User: The target is the ribosomal processing cysteine protease Prp from Eubacteriales, possibly a single domain of it: MTIIQIENDPGHYKLVAIGHAGRAEGEDGNLVCAAVSALTQTLVQFCRDRSSRIAQYNDRIGDADIYIRACTIRPDPEISGAFALVETGLRMVEKSNPGRIQIVGGESMHTE

The starting binder is a nanobody: EVQLVESGGGLVQAGGSLRLSCVASGITIGNDLMAWYRQPPGNERDWVATIYGSIIDYADSVKGRFTVSRDNAKNTLYLQMNSLEPEDTATYYCWDFNYFIWGQGTLVTVSS

The predicted pose of the binder on its target:
Amino acid sequence: MTIIQIENDPGHYKLVAIGHAGRAEGEDGNLVCAAVSALTQTLVQFCRDRSSRIAQYNDRIGDADIYIRACTIRPDPEISGAFALVETGLRMVEKSNPGRIQIVGGESMHTE
Amino acid sequence: EVQLVESGGGLVQAGGSLRLSCVASGITIGNDLMAWYRQPPGNERDWVATIYGSIIDYADSVKGRFTVSRDNAKNTLYLQMNSLEPEDTATYYCWDFNYFIWGQGTLVTVSS
């Protein structure tokens, strides 16, 4: 199962996707992993292309995990929009594939 | 200041067991999404296990041998490692998504 957590608050944008989604019986390849990878890696590239205006930037694309953190000095509507779009796509994948991916922790993102 | 401090690493014979601890200070880990990673000598850091509340998942290479647990009273994340193999030799790190912080790592060496 892939566990996903997303923070999209003013100036604080981060996402993690960890673990392999299990393959559905009879599935050729792993379509859920491909969909999650496309959405999450697109977000990473979008933010890399804009990294010069991101005050603190980290990303990783691993075999079984991906994460990105973008902290901006002021709220950034373009980056926030990208995170919102990717979250929408991930929630569509989750709804169509219960038990293979799970988005967790949505409303309790700031604790500092 | 917020810190994660790993401990419990050391030298162990193949087939042996170790229990790693990750003690958090300056924060309460609660039900945070947290993960164990490891970095074998001369290699990239790899994902090992993830915990979010009662949701737990493992990399295929450690599934059935490693167990993650959390003790909120001690503000500590654990990794129980059984049936250790030389390929498990690495520096082990804990990671917290909410604070986006890593520990300093603890070295595990498994001799054949």

Where do they meet?

Reply: Mostly on the target's strands. Numbering each chain sequentially, the binder's CDR loops cover target I3, Q5, K14, V16, Y67 and R69. Its framework contributes too, with W47 against target I18 and Y37 hydrogen-bonded to target D65. All structures and binding effects here come from computation rather than measurement.

User: What does Y52G do in the binder's CDR2?

Reply: The modelled interface deteriorates sharply. Y52 rests on target V104 and hydrogen-bonds to the backbone of target G105. Glycine removes that side chain and may loosen the loop, and the mutant cannot be placed reliably.

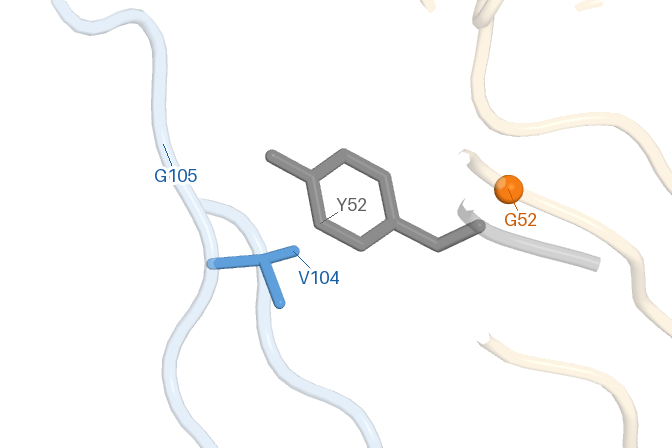
Y52G is shown near target V104 and G105, with the old side chain gray, the new residue orange and target residues blue. The close-ups each come from a single predicted structure, whose polar contacts are dashed; some don't hold up in repeat predictions, and the text doesn't count them.

User: And Y52S?

Reply: Predicted affinity rises greatly, making this the running best. Serine gives up the bond to target G105 and only grazes V104, so contacts don't explain the gain. Perhaps it relieves crowding without glycine's flexibility.

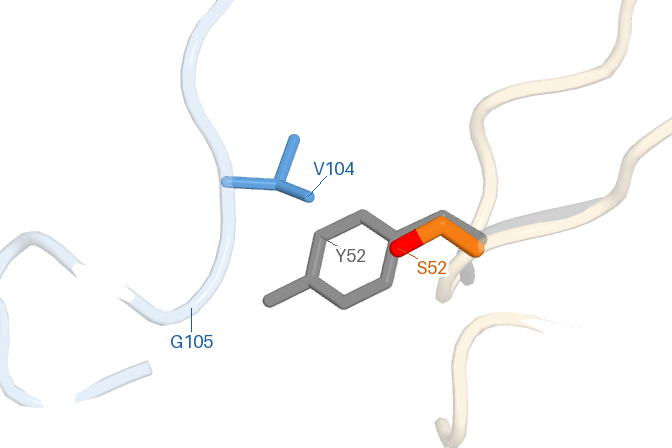
Y52S appears beside target V104 and G105.

User: With S52 carried forward, how does F100L in CDR3 fare?

Reply: It is expected to be a much weaker binder. F100 lies against target N58, Y67 and R69, while the leucine mutant has no dependable pose. A flat ring probably suits those tyrosine and arginine surfaces better than a branched chain.

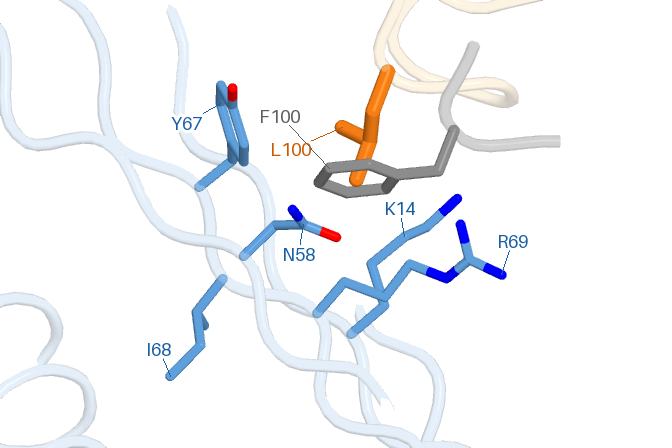
F100L is drawn with target N58, Y67 and R69.

User: What about F97Y+F100Y, both in CDR3?

Reply: This mutant is far inferior by the score. Y97 keeps the backbone hydrogen bond to target K14 but trades target L15 for Y67, while Y100 retains F100's partners. Binder W47 and W102 lose their packing on target D65 and Y67, respectively. The added hydroxyls may shift the binder, though neither can be singled out.

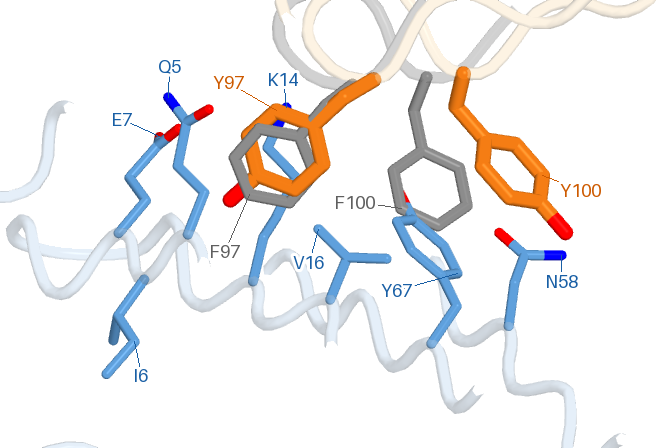
F97Y+F100Y is shown among target Q5, K14, V16, N58 and Y67.

User: How about L33Y+I55Q, in CDR1 and CDR2?

Reply: The pair is predicted to weaken binding greatly. L33 touches target Q5 and V16, and I55 touches target I3 and Q102, but the mutant finds no convincing placement. Both substitutions bring polar groups toward partly nonpolar surface, so either could be responsible.

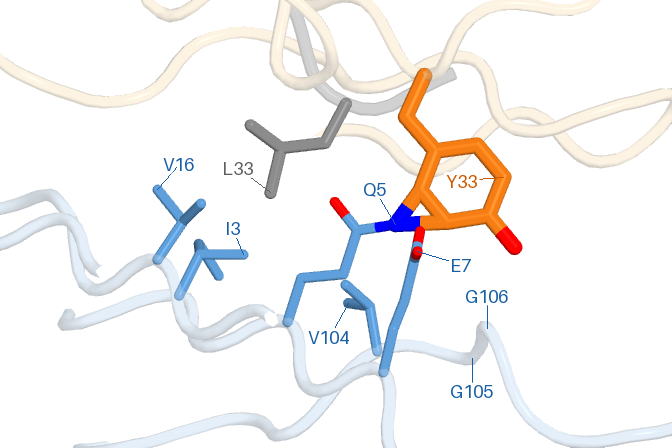
L33Y appears near target I3, Q5, V16 and V104.

User: What happens with I55N alone?

Reply: Predicted affinity falls steeply. I55's packing against target I3 and Q102 gives way to an uncertain pose. Asparagine is polar, and probably covers target I3 poorly.

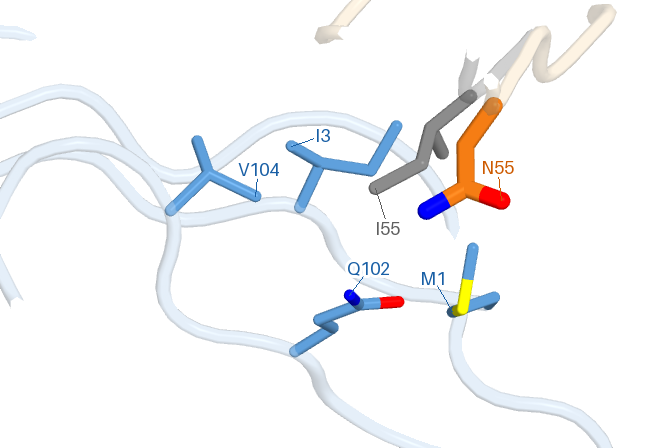
I55N is laid onto the earlier pose beside target I3 and Q102.

User: And T50I+F100V, in CDR2 and CDR3?

Reply: The modelled interface deteriorates. I50 keeps threonine's contact with target I3 and adds I18. V100 still meets target Y67 and R69 but loses N58, and binder W102 leaves target Y67. The losses around position 100 may outweigh the extra packing, though the effects aren't separated.

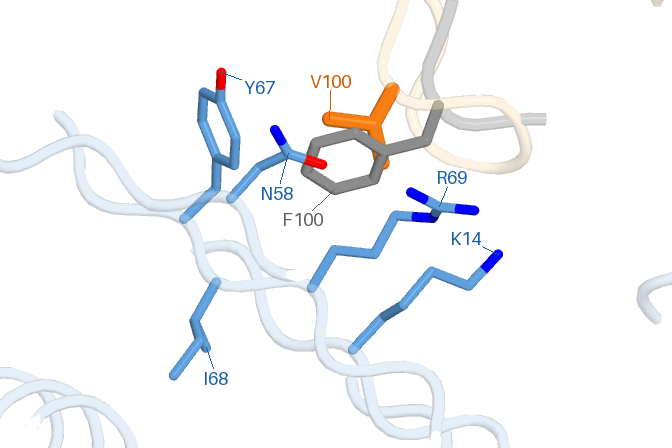
F100V is drawn beside target N58, Y67 and R69.

User: What does T50G do?

Reply: It is predicted to weaken binding severely. T50 sits against target I3, and with glycine no reliable pose emerges. Removing a branched side chain could leave a gap or make the backbone too mobile.

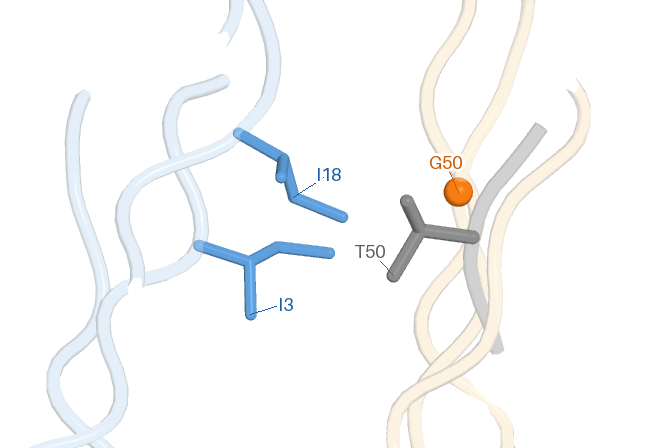
T50G is shown with target I3 and I18.

User: What about F97L?

Reply: Predicted affinity falls sharply. F97 nestles against target Q5, K14, L15 and V16, with a backbone hydrogen bond to K14. Leucine yields no trustworthy pose, so being hydrophobic seems insufficient without the ring's breadth.

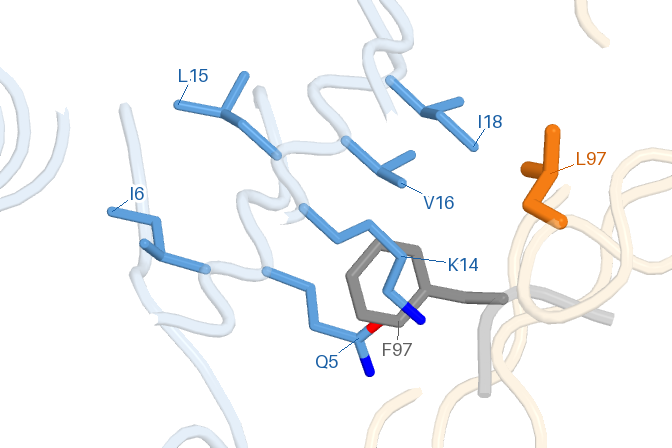
F97L appears among target Q5, K14, L15 and V16.

User: How does L33I+T50S compare?

Reply: By the score, it is far inferior. L33 meets target Q5 and V16, and T50 meets target I3, but this mutant's placement is unresolved. Moving a branch and removing a methyl group are small changes, suggesting that exact shape matters at one or both positions.

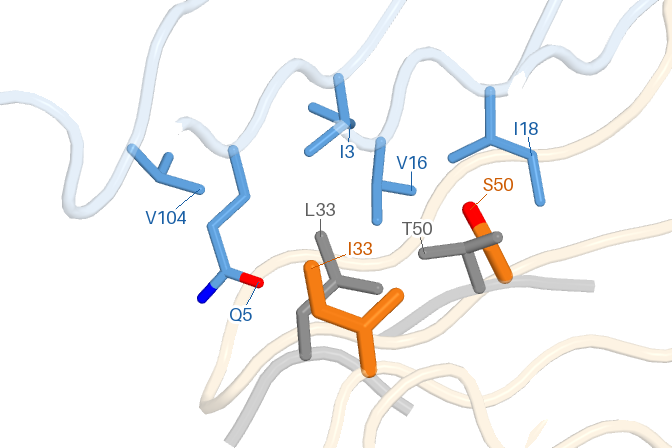
L33I+T50S is drawn with target I3, Q5, V16 and I18.

User: And L33A+F97M?

Reply: This mutant is expected to be a far weaker binder. L33 and F97 both lean on target Q5 and V16, and without them the binder has no settled position. Alanine shortens one side chain and methionine replaces a rigid ring with a flexible chain, so either or both may uncover that shared patch.

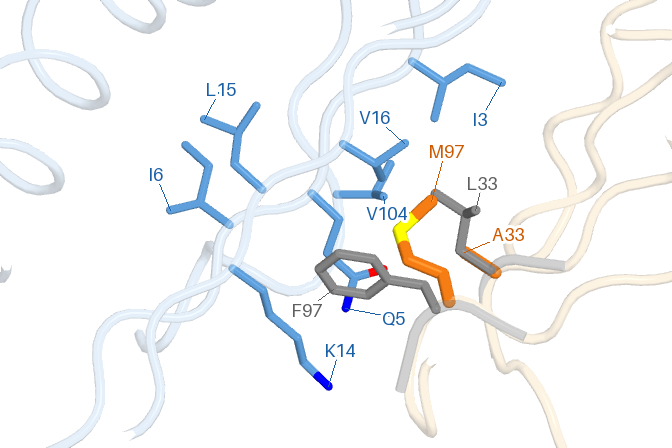
L33A+F97M is laid onto the earlier pose near target Q5, K14, L15 and V16.

User: What does F100W do?

Reply: The modelled interface improves, and Y52S+F100W becomes the running best. W100 keeps target Y67 and R69, gives up N58, and reaches K14 and I68. Binder N98 also gains a hydrogen bond to target Q5. The larger ring system probably helps by spanning from the target strand carrying Y67 to the one carrying K14.

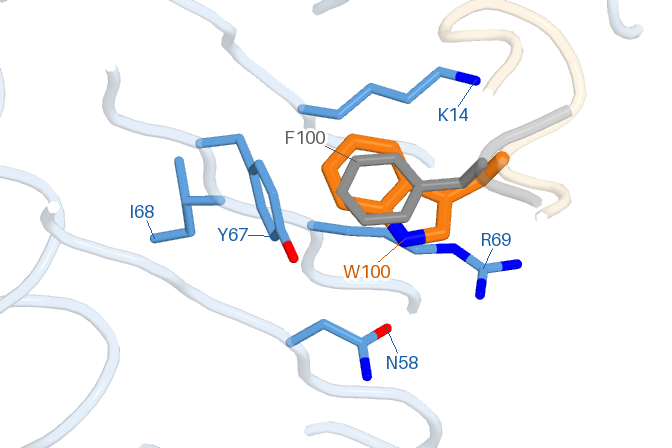
F100W is shown with target K14, N58, Y67, I68 and R69.

User: On that background, how does L33V+Y99F fare, in CDR1 and CDR3?

Reply: Predicted affinity falls a long way. The binder adopts a different pose, with V33 against target Q56 and C71, where L33 meets Q5 and V16. Y99's packing on target M109 is replaced by a glancing contact between F99 and target R69. Valine may be too short for the original patch, but the cause of the move isn't isolated.

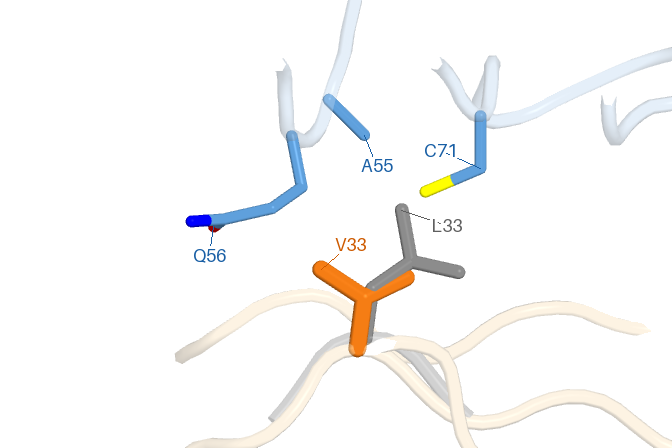
L33V appears near target A55, Q56 and C71, with the old binder laid onto the new pose.

User: What about D57Y in CDR2?

Reply: The modelled interface deteriorates badly. D57 only brushes target M1, I3 and G19, and the tyrosine mutant cannot be positioned with confidence. Such light contacts don't explain the loss, although a bulky ring might not fit at this edge.

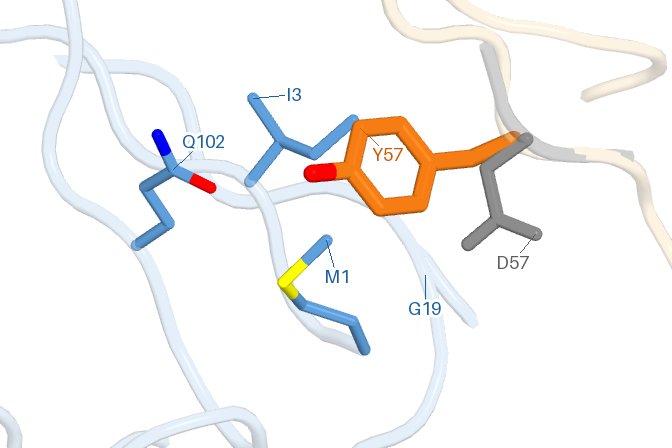
D57Y is laid onto the earlier pose beside target M1, I3 and G19.

User: How does W100Q compare?

Reply: It is predicted to weaken binding greatly. Glutamine still reaches target K14 and R69 but loses tryptophan's contacts with Y67 and I68. Elsewhere, binder T50 shifts from target I18 to I3, while binder W47 and W102 lose their packing on target D65 and Y67. A broad ring at position 100 seems to help seat the framework as well.

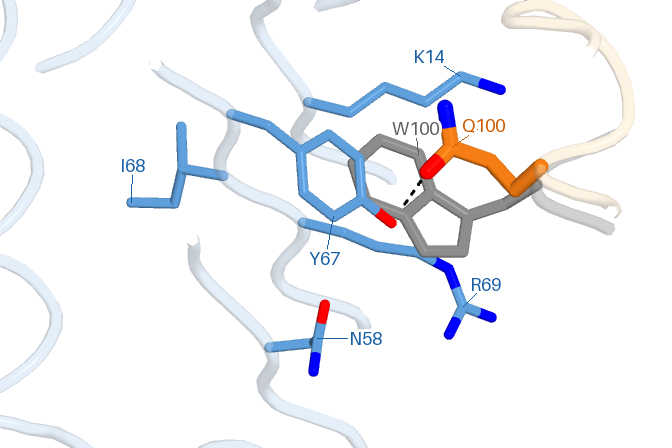
W100Q is drawn with target K14, Y67, I68 and R69.

User: And Y99W next door?

Reply: Predicted affinity is essentially unchanged, so the running best keeps Y99. Tyrosine rests on target M109, whereas tryptophan merely skims target K14. Losing the M109 contact at no clear cost suggests that it contributes little.

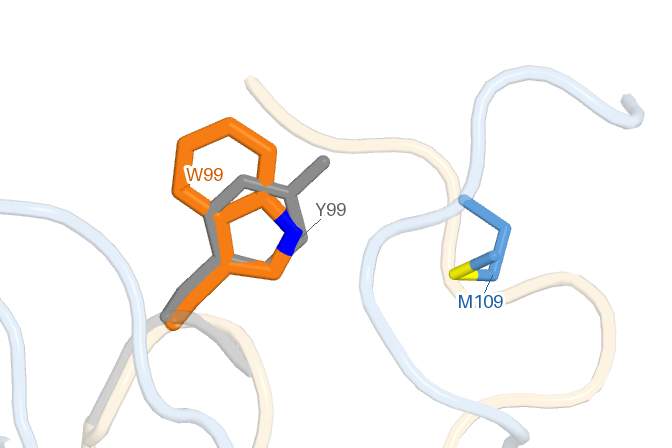
Y99W is shown with target M109.

User: What happens with L33G+D57E?

Reply: The mutant is inferior by the score. It binds in another modelled pose, where G33 has no lasting contact to replace leucine's with target Q5 and V16. E57 lies against target I73 and forms a salt bridge with target R74, instead of aspartate's light touch on M1, I3 and G19. That new charge pair apparently doesn't make up for leaving the original arrangement.

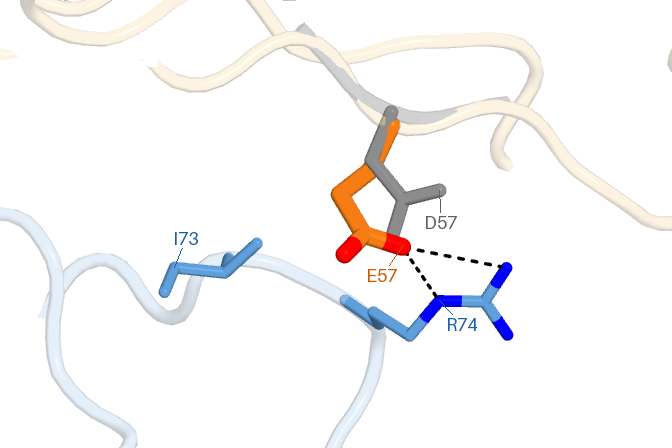
D57E appears beside target I73 and R74, with the old binder laid onto the new pose.

User: How about L33Y+W100F?

Reply: It is expected to be a much weaker binder. L33's contacts with target Q5 and V16, and W100's with target K14, Y67, I68 and R69, give way to an unreliable pose. Returning to phenylalanine undoes an earlier gain, and tyrosine may put a hydroxyl against nonpolar surface. Both mutants containing Y33 fare poorly, but neither tests it alone.

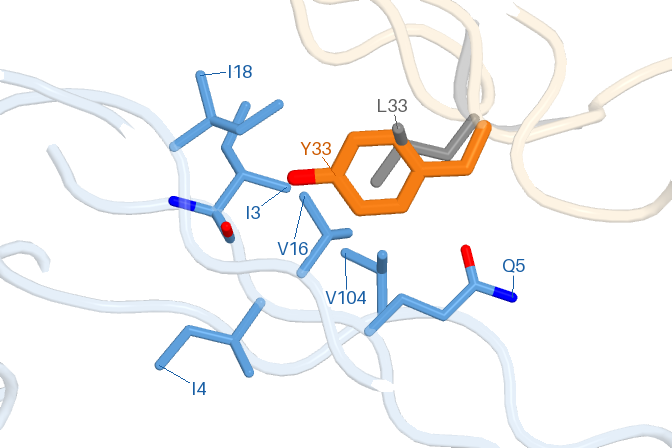
L33Y is laid onto the earlier pose among target I3, Q5, V16, I18 and V104.

User: What does L33F+N98K do, in CDR1 and CDR3?

Reply: The pair is predicted to strengthen binding, and becomes the running best. F33 keeps target Q5 and V16 and adds I3, I18 and V104. K98 retains the backbone hydrogen bond to target K14 but loses asparagine's bond to Q5 and its contact with M109. Binder D46 also gains a salt bridge with target R60. Filling the hydrophobic patch with a plain ring is a plausible reason for the gain, although the two substitutions aren't tested separately.

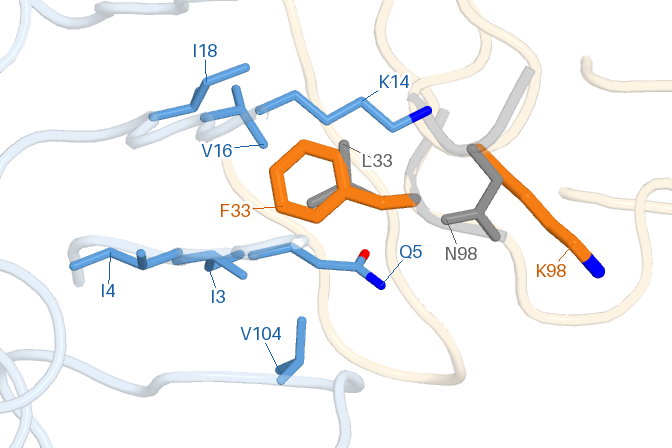
L33F+N98K is drawn with target I3, Q5, K14, V16, I18 and V104.

User: Which design is best overall?

Reply: The one carrying L33F+Y52S+N98K+F100W. It is far superior to the start by the score, and its interface is predicted with confidence.

Its sequence is: EVQLVESGGGLVQAGGSLRLSCVASGITIGNDFMAWYRQPPGNERDWVATISGSIIDYADSVKGRFTVSRDNAKNTLYLQMNSLEPEDTATYYCWDFKYWIWGQGTLVTVSS

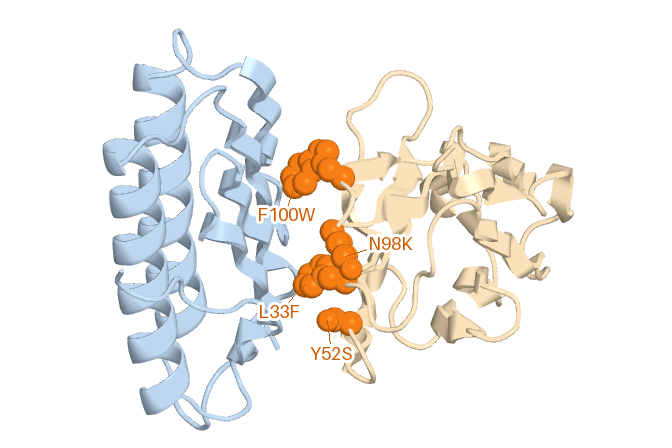
The whole final complex is shown with the target pale blue, the binder pale orange and the side chains that differ from the start as orange spheres.

User: So what does this target want from a binder?

Reply: The predictions favor aromatic rings laid across its strands. Binder F33 covers the patch of target I3, V16, I18 and V104, F97 sits over target Q5, K14, L15 and V16, and W100 spans target K14, Y67, I68 and R69. At position 100, tryptophan outdoes phenylalanine, while leucine and glutamine do much worse.

Around those rings, the predictions favor keeping the binder's branched T50 and I55 near target I18 and I3, with a small serine at 52. Position 99 accepts tyrosine or tryptophan, and position 98 keeps its backbone bond to target K14 as either asparagine or lysine. The framework supplies the rest, with binder W47 and W102 on target I18 and Y67, Y37 hydrogen-bonded to target D65, and R45 and D46 engaging target R60, though no substitution tests these.

The predictions argue against glycine at binder positions 50 or 52, asparagine at 55, tyrosine at 57, and giving up the ring at 97 or 100. Tyrosine at 33, 97 or 100 and smaller side chains at 33 also look unfavorable, but that evidence comes only from paired substitutions.